# Designing a Minibinder for Gll2299 from Gloeobacter

A protein surface that mixes oily side chains with acidic ones poses a problem of balance. A partner must cover the nonpolar groups closely, yet any carboxylate it shields from water needs a hydrogen bond or a positive charge in return. The site considered here, formed largely by loops of the Gloeobacter protein Gll2299, presented this problem to an 80-residue minibinder.

Target sequence (possibly a single domain of the protein): MEPDFSQPTFPPQGAAAELERAAHGLLFPSETDAPFEAFEWPVFELNPEQLLENTGHPPDMAVSALDLDAFFAPACREADWQEPRQRATAQRFQALLGTLKNALDEIKVYRVGGVEADVYIVGLNQEGTLSGLKTRIVET

Starting binder sequence: QSEEYRREMRRNAREVHRQMSRKYGPSQQLGRDLLTFFRAVRAAGLHLSLPELAEGFAVFLARARAARARARSGLHRHRQ

Folding the sequences together gives this model.
């Protein structure tokens, strides 16, 4: 098998690089749209206290857990009356959710803040450290 | 490498990290040093017990800290 020299060859990359590519250009919908930022942290387990420390939030900030599938469900929903662009975006979110589940184990979704909140989708990569995606939401 | 080996190594890394965080205080550098150590163990295909991993990491960490301290001392002398 000969390599394909017609496209650039990128070095192997970890879960965070894979997630960054999968989420590139997507905006998570809430009252404002926000991009995703991939991350990798040199820690081997996470609890709310460690989350706040690793992200630079005040230690007494509100942290709540969300269900992964429920968090993505509105973005993944397709309906017959959606414009083609809306359906394509929903399909990209479906693919992103699949990439998350394939790349990470023990995925947790943490919501940090109140009406305006940071959302961290974090799980264990193959090396046992934490990787994931950050986005931001506004809810009323 | 087998799925069981990977799961075991992740559990062991977490436990060694807990032990060393209690001893030296948590820090991102400690986590990076641990990751470097466990990558080397995995690359060598070694099947070490938790005590052997903890002992091996302690030696690795002492060497890494000493090397960083020597680099800081050398830089300090260069400034004066």
């Amino acid at each position: 098998m000969e390599p394909d020299f017609s496209q650039p060859t990128f070095p192997p990359q970890g879960a965070a690089a894979e997630l960054e590519r999968a989420a590139h250009g997507l905006l998570f919908p809430s009252e404002t749209d926000a991009p995703f930022e991939a991350f990798e942290w040199p820690v081997f387990e996470l609890n709310p206290e460690q989350l706040l420390e690793n992200t630079g939030h005040p230690p007494d900030m509100a942290v709540s857990a969300l269900d992964l599938d429920a968090f993505f469900a509105p973005a993944c929903r397709e309906a017959d009356w959606q414009e083609p662009r809306q359906r394509a975006t929903a399909q990209r979110f479906q693919a992103l959710l699949g990439t998350l589940k394939n790349a990470l184990d023990e995925i947790k979704v943490y919501r940090v803040g109140g009406v305006e909140a940071d959302v961290y989708i974090v799980g264990l990569n193959q090396e046992g450290t934490l990787s994931g995606l950050k986005t931001r939401i506004v809810e009323t | 490498q087998s799925e069981e080996y990977r799961r075991e190594m992740r559990r062991n890394a977490r436990e060694v990290h807990r032990q060393m965080s209690r001893k030296y205080g948590p820090s991102q550098q400690l986590g990076r040093d641990l990751l470097t150590f466990f990558r080397a163990v995995r690359a060598a295909g070694l099947h070490l017990s938790l005590p052997e991993l903890a002992e091996g990491f302690a030696v690795f960490l002492a060497r890494a800290r000493a090397a960083r301290a020597r680099a800081r001392s050398g830089l300090h002398r260069h400034r004066q």

All structures and binding effects described here were predicted, not measured.

In the starting model, the binder's first two helices met the target. Binder residues Ala13, Arg14, His17 and Leu34 gathered around target Phe44, while binder arginines paired with target Glu45, Asp105, Glu106 and Glu127. Each step made one swap in the best design so far and was judged against that design.

## Step 1: p.Leu34Phe

Binder Leu34, in the second helix, packed against target Phe44 and was swapped for phenylalanine. Given p.Leu34Phe, the model expected greatly diminished binding, and leucine stayed.

The variant could not be placed reliably on the target. Aromatic rings often pair well, but here the larger, flatter side chain may not have fitted the space that leucine filled.

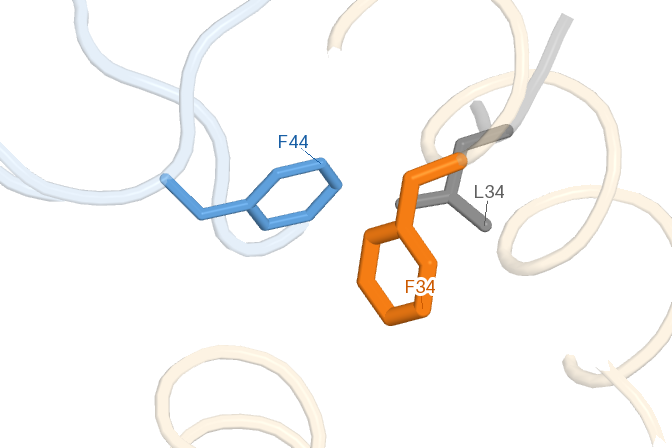
Close-up of p.Leu34Phe beside target Phe44, with the old side chain in gray, the new one in orange and target residues in blue. These views use one predicted model apiece and draw its polar contacts as dashes; only those that persist from model to model count as bonds in the text.

## Step 2: p.Arg42Glu

Binder Arg42, further along the second helix, only grazed target Glu127 and was replaced with glutamate. Our model estimated that this swap sharply diminished binding, so it was dropped.

No dependable binding arrangement emerged. Charge acts beyond direct contact, and a new carboxylate near target Glu127 probably turned attraction into repulsion.

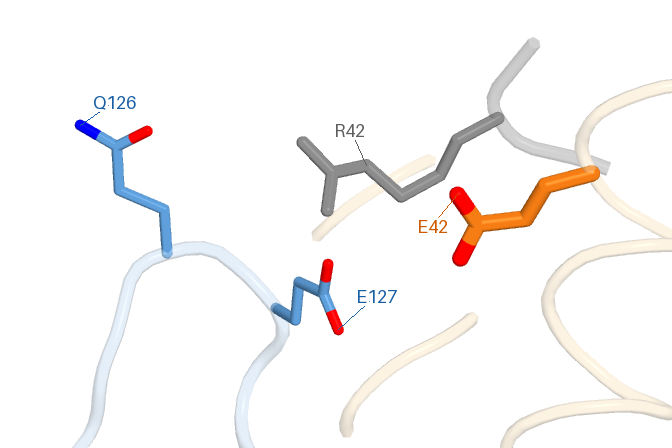
Close-up of p.Arg42Glu with target Gln126 and Glu127.

## Step 3: p.His17Leu

In the first helix, binder His17 rested against target Phe44, and this step put leucine in its place. The variant's predicted affinity for the target decreased greatly, and histidine was retained.

Its position on the target became uncertain. Leucine is more hydrophobic than histidine, so the loss suggested that a flat ring mattered more here than oiliness alone.

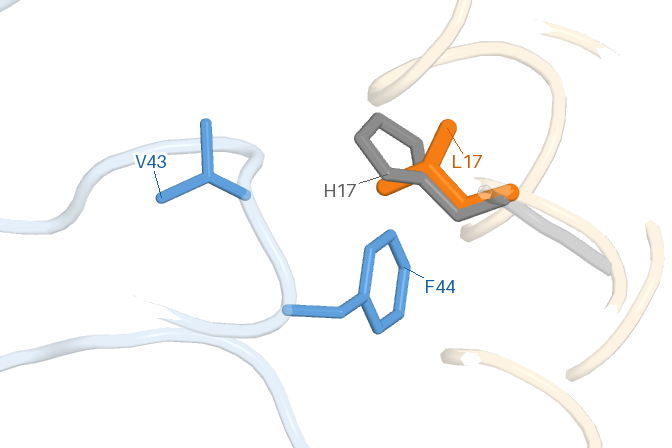
Close-up of p.His17Leu, overlaid on the earlier design's pose, with target Val43 and Phe44.

## Step 4: p.Leu34Tyr

Binder Leu34, the neighbor of target Phe44, was next exchanged for tyrosine. With p.Leu34Tyr, the computed affinity fell, and the swap was set aside.

Again no trustworthy complex formed, consistent with a ring fitting this position poorly. The contacts did not explain why tyrosine cost less than phenylalanine.

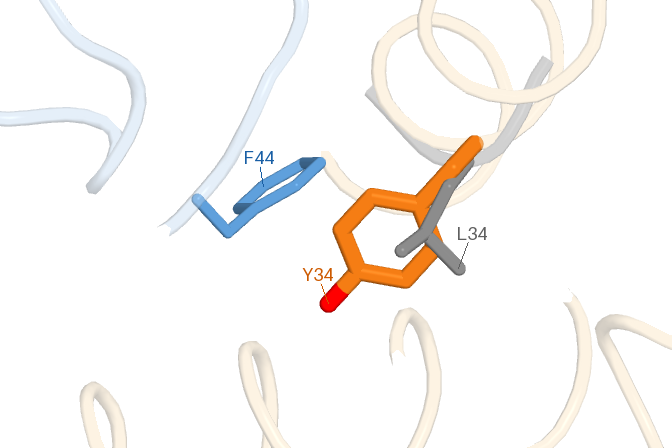
Close-up of p.Leu34Tyr, overlaid on the earlier design's pose, with target Phe44.

## Step 5: p.Gly31Trp

Binder Gly31, in the second helix, made only glancing contact with target Pro42 and Phe44. Given a swap to tryptophan, the model expected much weaker binding, and glycine remained.

The variant had no well-defined place on the target. Glycine's lack of a side chain may have let the helix approach the target loop closely, leaving no room for an indole ring.

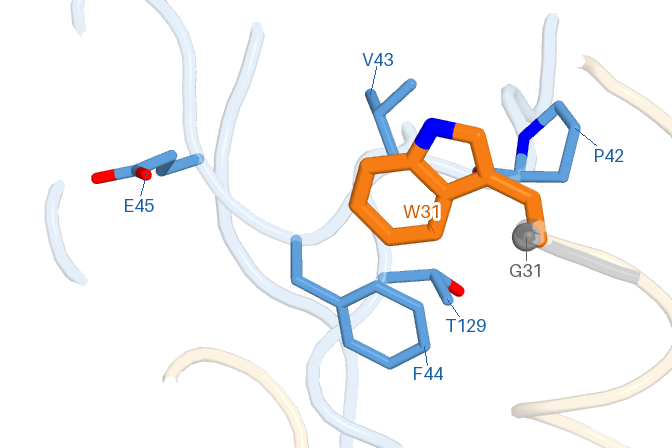
Close-up of p.Gly31Trp, overlaid on the earlier design's pose, with target Pro42, Val43, Phe44, Glu45 and Thr129.

## Step 6: p.Arg14Ser

From the first helix, binder Arg14 lay against target Phe44 and Glu45, hydrogen-bonded to the Phe44 backbone and formed a salt bridge with target Glu106. Our model estimated that swapping it for serine diminished binding, so arginine was kept.

The resulting complex was too uncertain to interpret. Serine, short and uncharged, presumably could replace neither arginine's long packing surface nor its charged tip.

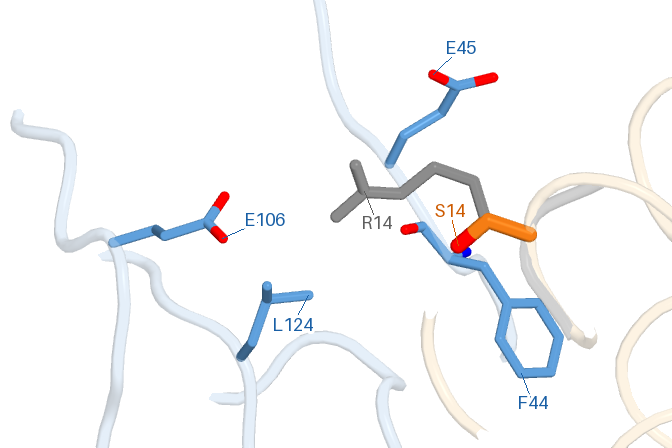
Close-up of p.Arg14Ser, overlaid on the earlier design's pose, with target Phe44, Glu45, Glu106 and Leu124.

## Step 7: p.Leu34Met

Here binder Leu34, packed on target Phe44, gave way to the flexible, nonpolar methionine. The variant's predicted affinity decreased, and the starting design remained the best design so far.

No reliable placement was found. Since methionine is close to leucine in size, bulk alone could not account for this position's behavior, and leucine's branched shape probably mattered too.

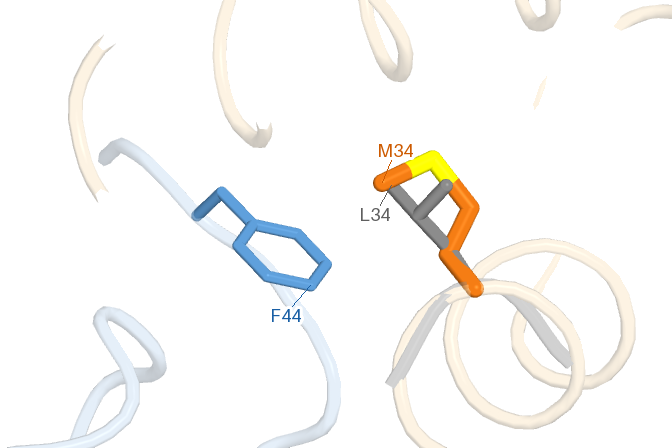
Close-up of p.Leu34Met, overlaid on the earlier design's pose, with target Phe44.

## Step 8: p.Leu34Pro

This swap put proline at binder position 34, where leucine met target Phe44. With p.Leu34Pro, the modelled affinity fell steeply, and leucine again stayed.

The model could not settle on a bound arrangement. Proline lacks the backbone amide hydrogen that a helix needs, so it likely distorted the second helix as well as removing leucine's packing.

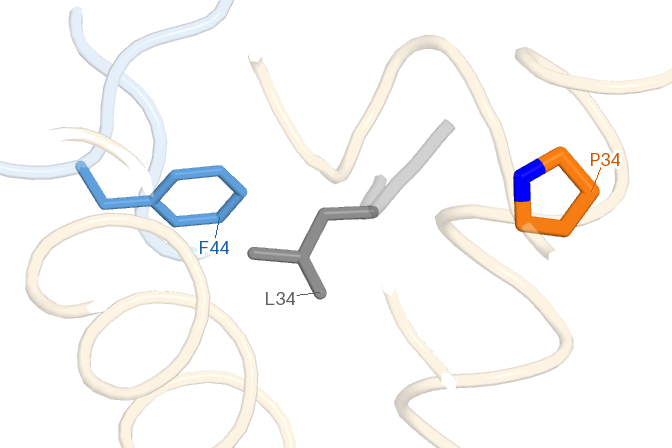
Close-up of p.Leu34Pro, overlaid on the earlier design's pose, with target Phe44.

## Step 9: p.Gln28His

Binder Gln28, near the start of the second helix, packed against target Pro42 and was changed to histidine. Given p.Gln28His, the model expected improved binding, and this variant became the best design so far.

His28 kept the contact with target Pro42 and added a hydrogen bond to target Asn54. Its ring probably suited the position by offering both a flat face for packing and nitrogens for hydrogen bonding.

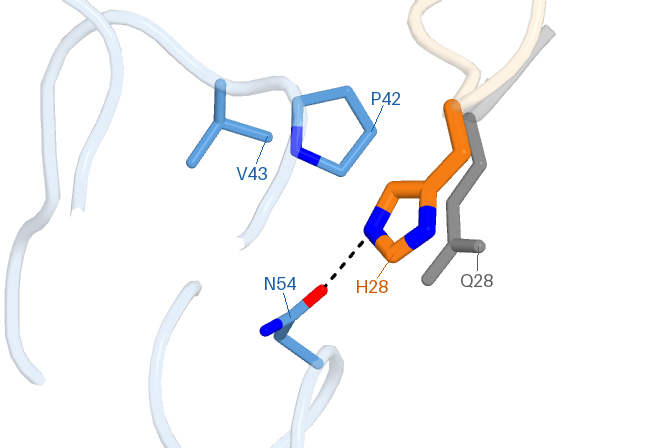
Close-up of p.Gln28His with target Pro42, Val43 and Asn54.

## Step 10: p.Arg18Lys

Binder Arg18, in the first helix, packed against target Glu45 and formed a salt bridge with it. Our model estimated that a swap to lysine greatly diminished binding, so it was not adopted.

Lys18 made no lasting contact with the target, and binder Arg14 lost its packing on target Glu45. The charge was unchanged, which suggested that the pairing depended on arginine's longer reach and broad guanidinium group.

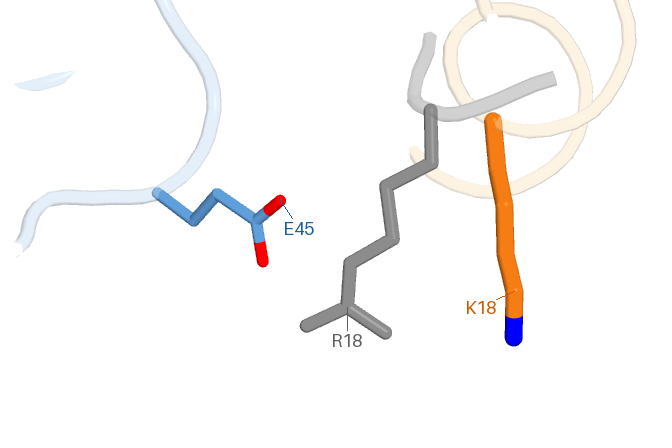
Close-up of p.Arg18Lys with target Glu45.

## Step 11: p.Arg42Val

In the design carrying His28, binder Arg42 formed a salt bridge with target Glu127. It was swapped for valine. The variant's predicted affinity decreased sharply, and arginine was retained.

Val42 did not steadily touch the target, and binder Arg10 lost its hydrogen bond to the backbone of target Asn125. Since both neutral and acidic replacements fared badly, a positive charge here probably helped hold the binder against this loop.

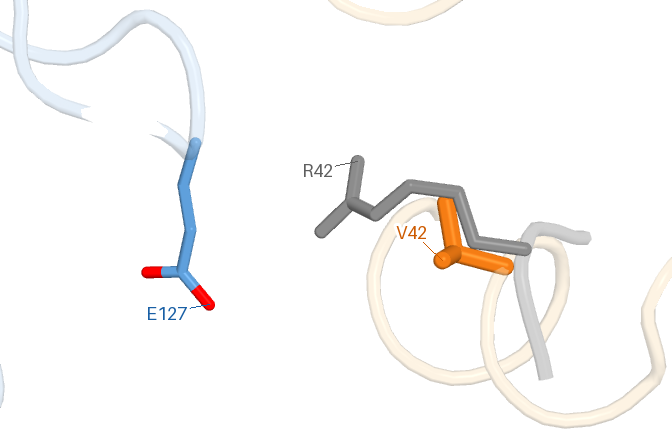
Close-up of p.Arg42Val with target Glu127.

## Step 12: p.His17Phe

Binder His17, which packed on target Phe44, was replaced with phenylalanine. With p.His17Phe, the computed affinity rose, and the swap joined His28 in the best design so far.

Phe17 spread across target Val43, Phe44 and Glu45. The binder shifted on the target, and its Arg14 and Arg18 stopped packing against target Glu45. Phenylalanine likely helped by supplying a nonpolar surface while keeping the flat ring that leucine had lacked.

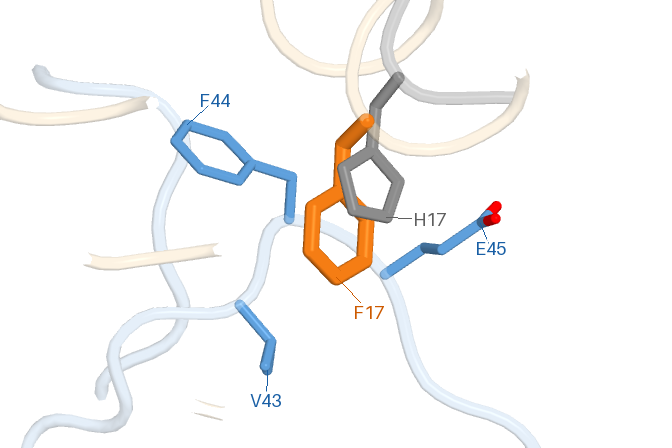
Close-up of p.His17Phe with target Val43, Phe44 and Glu45.

## Step 13: p.Arg32Phe

Binder Arg32, in the second helix, lay against target Pro42 and was exchanged for phenylalanine. Given p.Arg32Phe, the model expected diminished binding, and the swap was discarded.

Phe32 still packed on target Pro42, and binder Arg14 regained its contact with target Glu45, so the contacts did not explain the decline. Losing a positive charge near an acidic target was one possible cause.

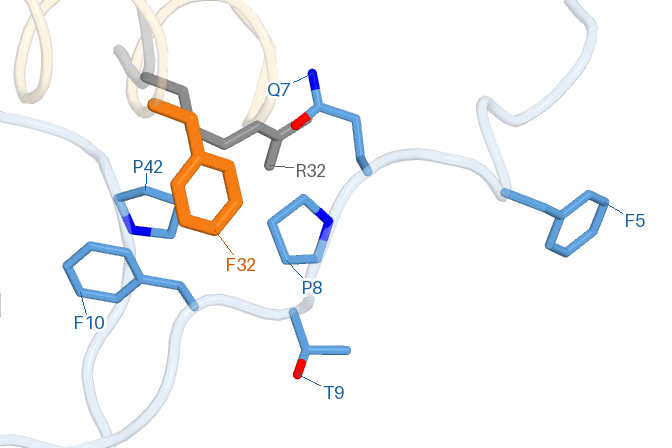
Close-up of p.Arg32Phe with target Phe5, Gln7, Pro8, Thr9, Phe10 and Pro42.

## Step 14: p.Ala13Glu

Binder Ala13, in the first helix, set its methyl group against target Phe44. Our model estimated that a swap to glutamate severely diminished binding, so alanine stayed.

No convincing complex was obtained. Glutamate probably crowded this nonpolar contact and brought a negative charge close to target Glu127.

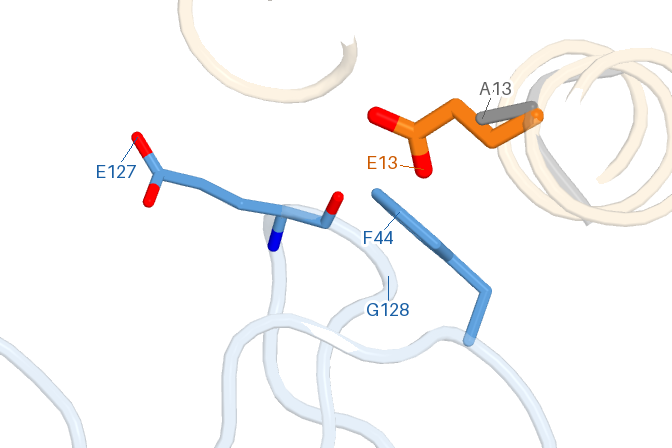
Close-up of p.Ala13Glu with target Phe44, Glu127 and Gly128.

## Step 15: p.Pro26Tyr

Binder Pro26, in the loop leading into the second helix, only brushed target Gln50 and was changed to tyrosine. The variant's predicted affinity increased, and it became the best design so far, carrying Phe17, Tyr26 and His28.

Tyr26 packed against target Val43, Glu45 and Gln50, and hydrogen-bonded to target Asn54 and the Glu45 backbone. Binder Leu35 also gained contact with target Phe44. Tyrosine's reach and mixed polar and nonpolar character probably let it use a surface that proline had left largely uncovered.

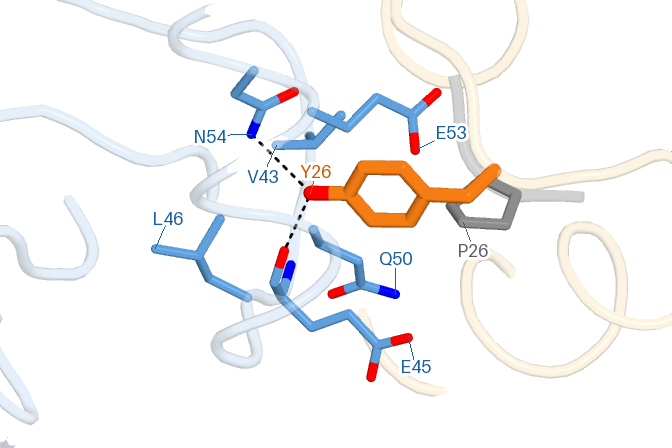
Close-up of p.Pro26Tyr with target Val43, Glu45, Leu46, Gln50, Glu53 and Asn54.

## Step 16: p.Phe17Trp

Binder Phe17, lying across target Val43, Phe44 and Glu45, was enlarged to tryptophan. With p.Phe17Trp, the predicted affinity stayed about where it was, and phenylalanine was kept.

Trp17 packed on target Val43 and Phe44 but not Glu45. Binder Arg14 traded packing on target Phe44 for packing on Glu45, binder Tyr26 lost its hydrogen bond to the Glu45 backbone, and binder His28 lost a contact with target Trp41. The larger ring seemed to preserve the aromatic fit while rearranging its neighbors for no net gain.

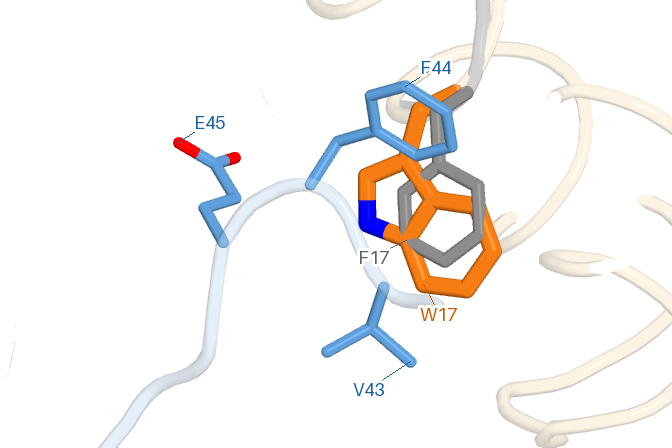
Close-up of p.Phe17Trp with target Val43, Phe44 and Glu45.

## The resulting design

The best design overall combined p.Gln28His, p.His17Phe and p.Pro26Tyr. It was predicted to bind far better than the starting design, and its interface was modelled with confidence.

Final binder sequence: QSEEYRREMRRNAREVFRQMSRKYGYSHQLGRDLLTFFRAVRAAGLHLSLPELAEGFAVFLARARAARARARSGLHRHRQ

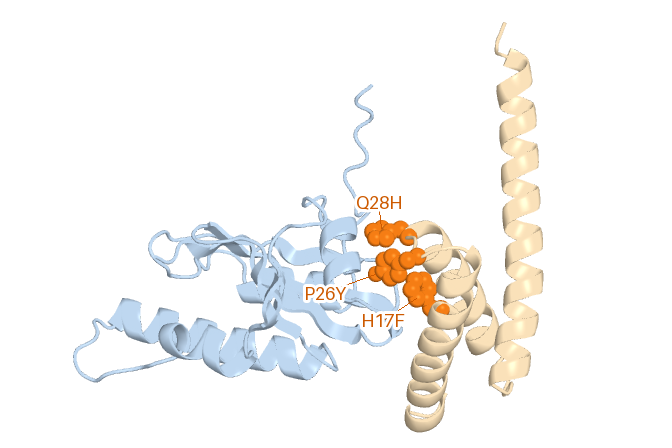
The whole final complex, with the target in pale blue, the binder in pale orange and the side chains that differ from the start as orange spheres.

## What this target wants from a binder

The predictions favored a closely fitted cluster around target Phe44: small residues at binder positions 13 and 31, leucine at 34, and an aromatic ring at 17, where phenylalanine and tryptophan did about equally well. Beside this cluster, they favored rings that could both pack and hydrogen-bond, with binder Tyr26 and His28 each reaching target Asn54.

Around these contacts, the predictions favored arginine at binder positions 14, 18 and 42, facing target Glu106, Glu45 and Glu127 respectively, and at 32, beside target Pro42. Binder Arg10, Leu35 and Arg39 also contributed to the modelled interface, though they were never varied.

The predictions disfavored acidic residues at binder positions 13 and 42, bulk at 31, leucine at 17, and every replacement tried for Leu34. They also argued against giving up the interface arginines tested, even for lysine at position 18.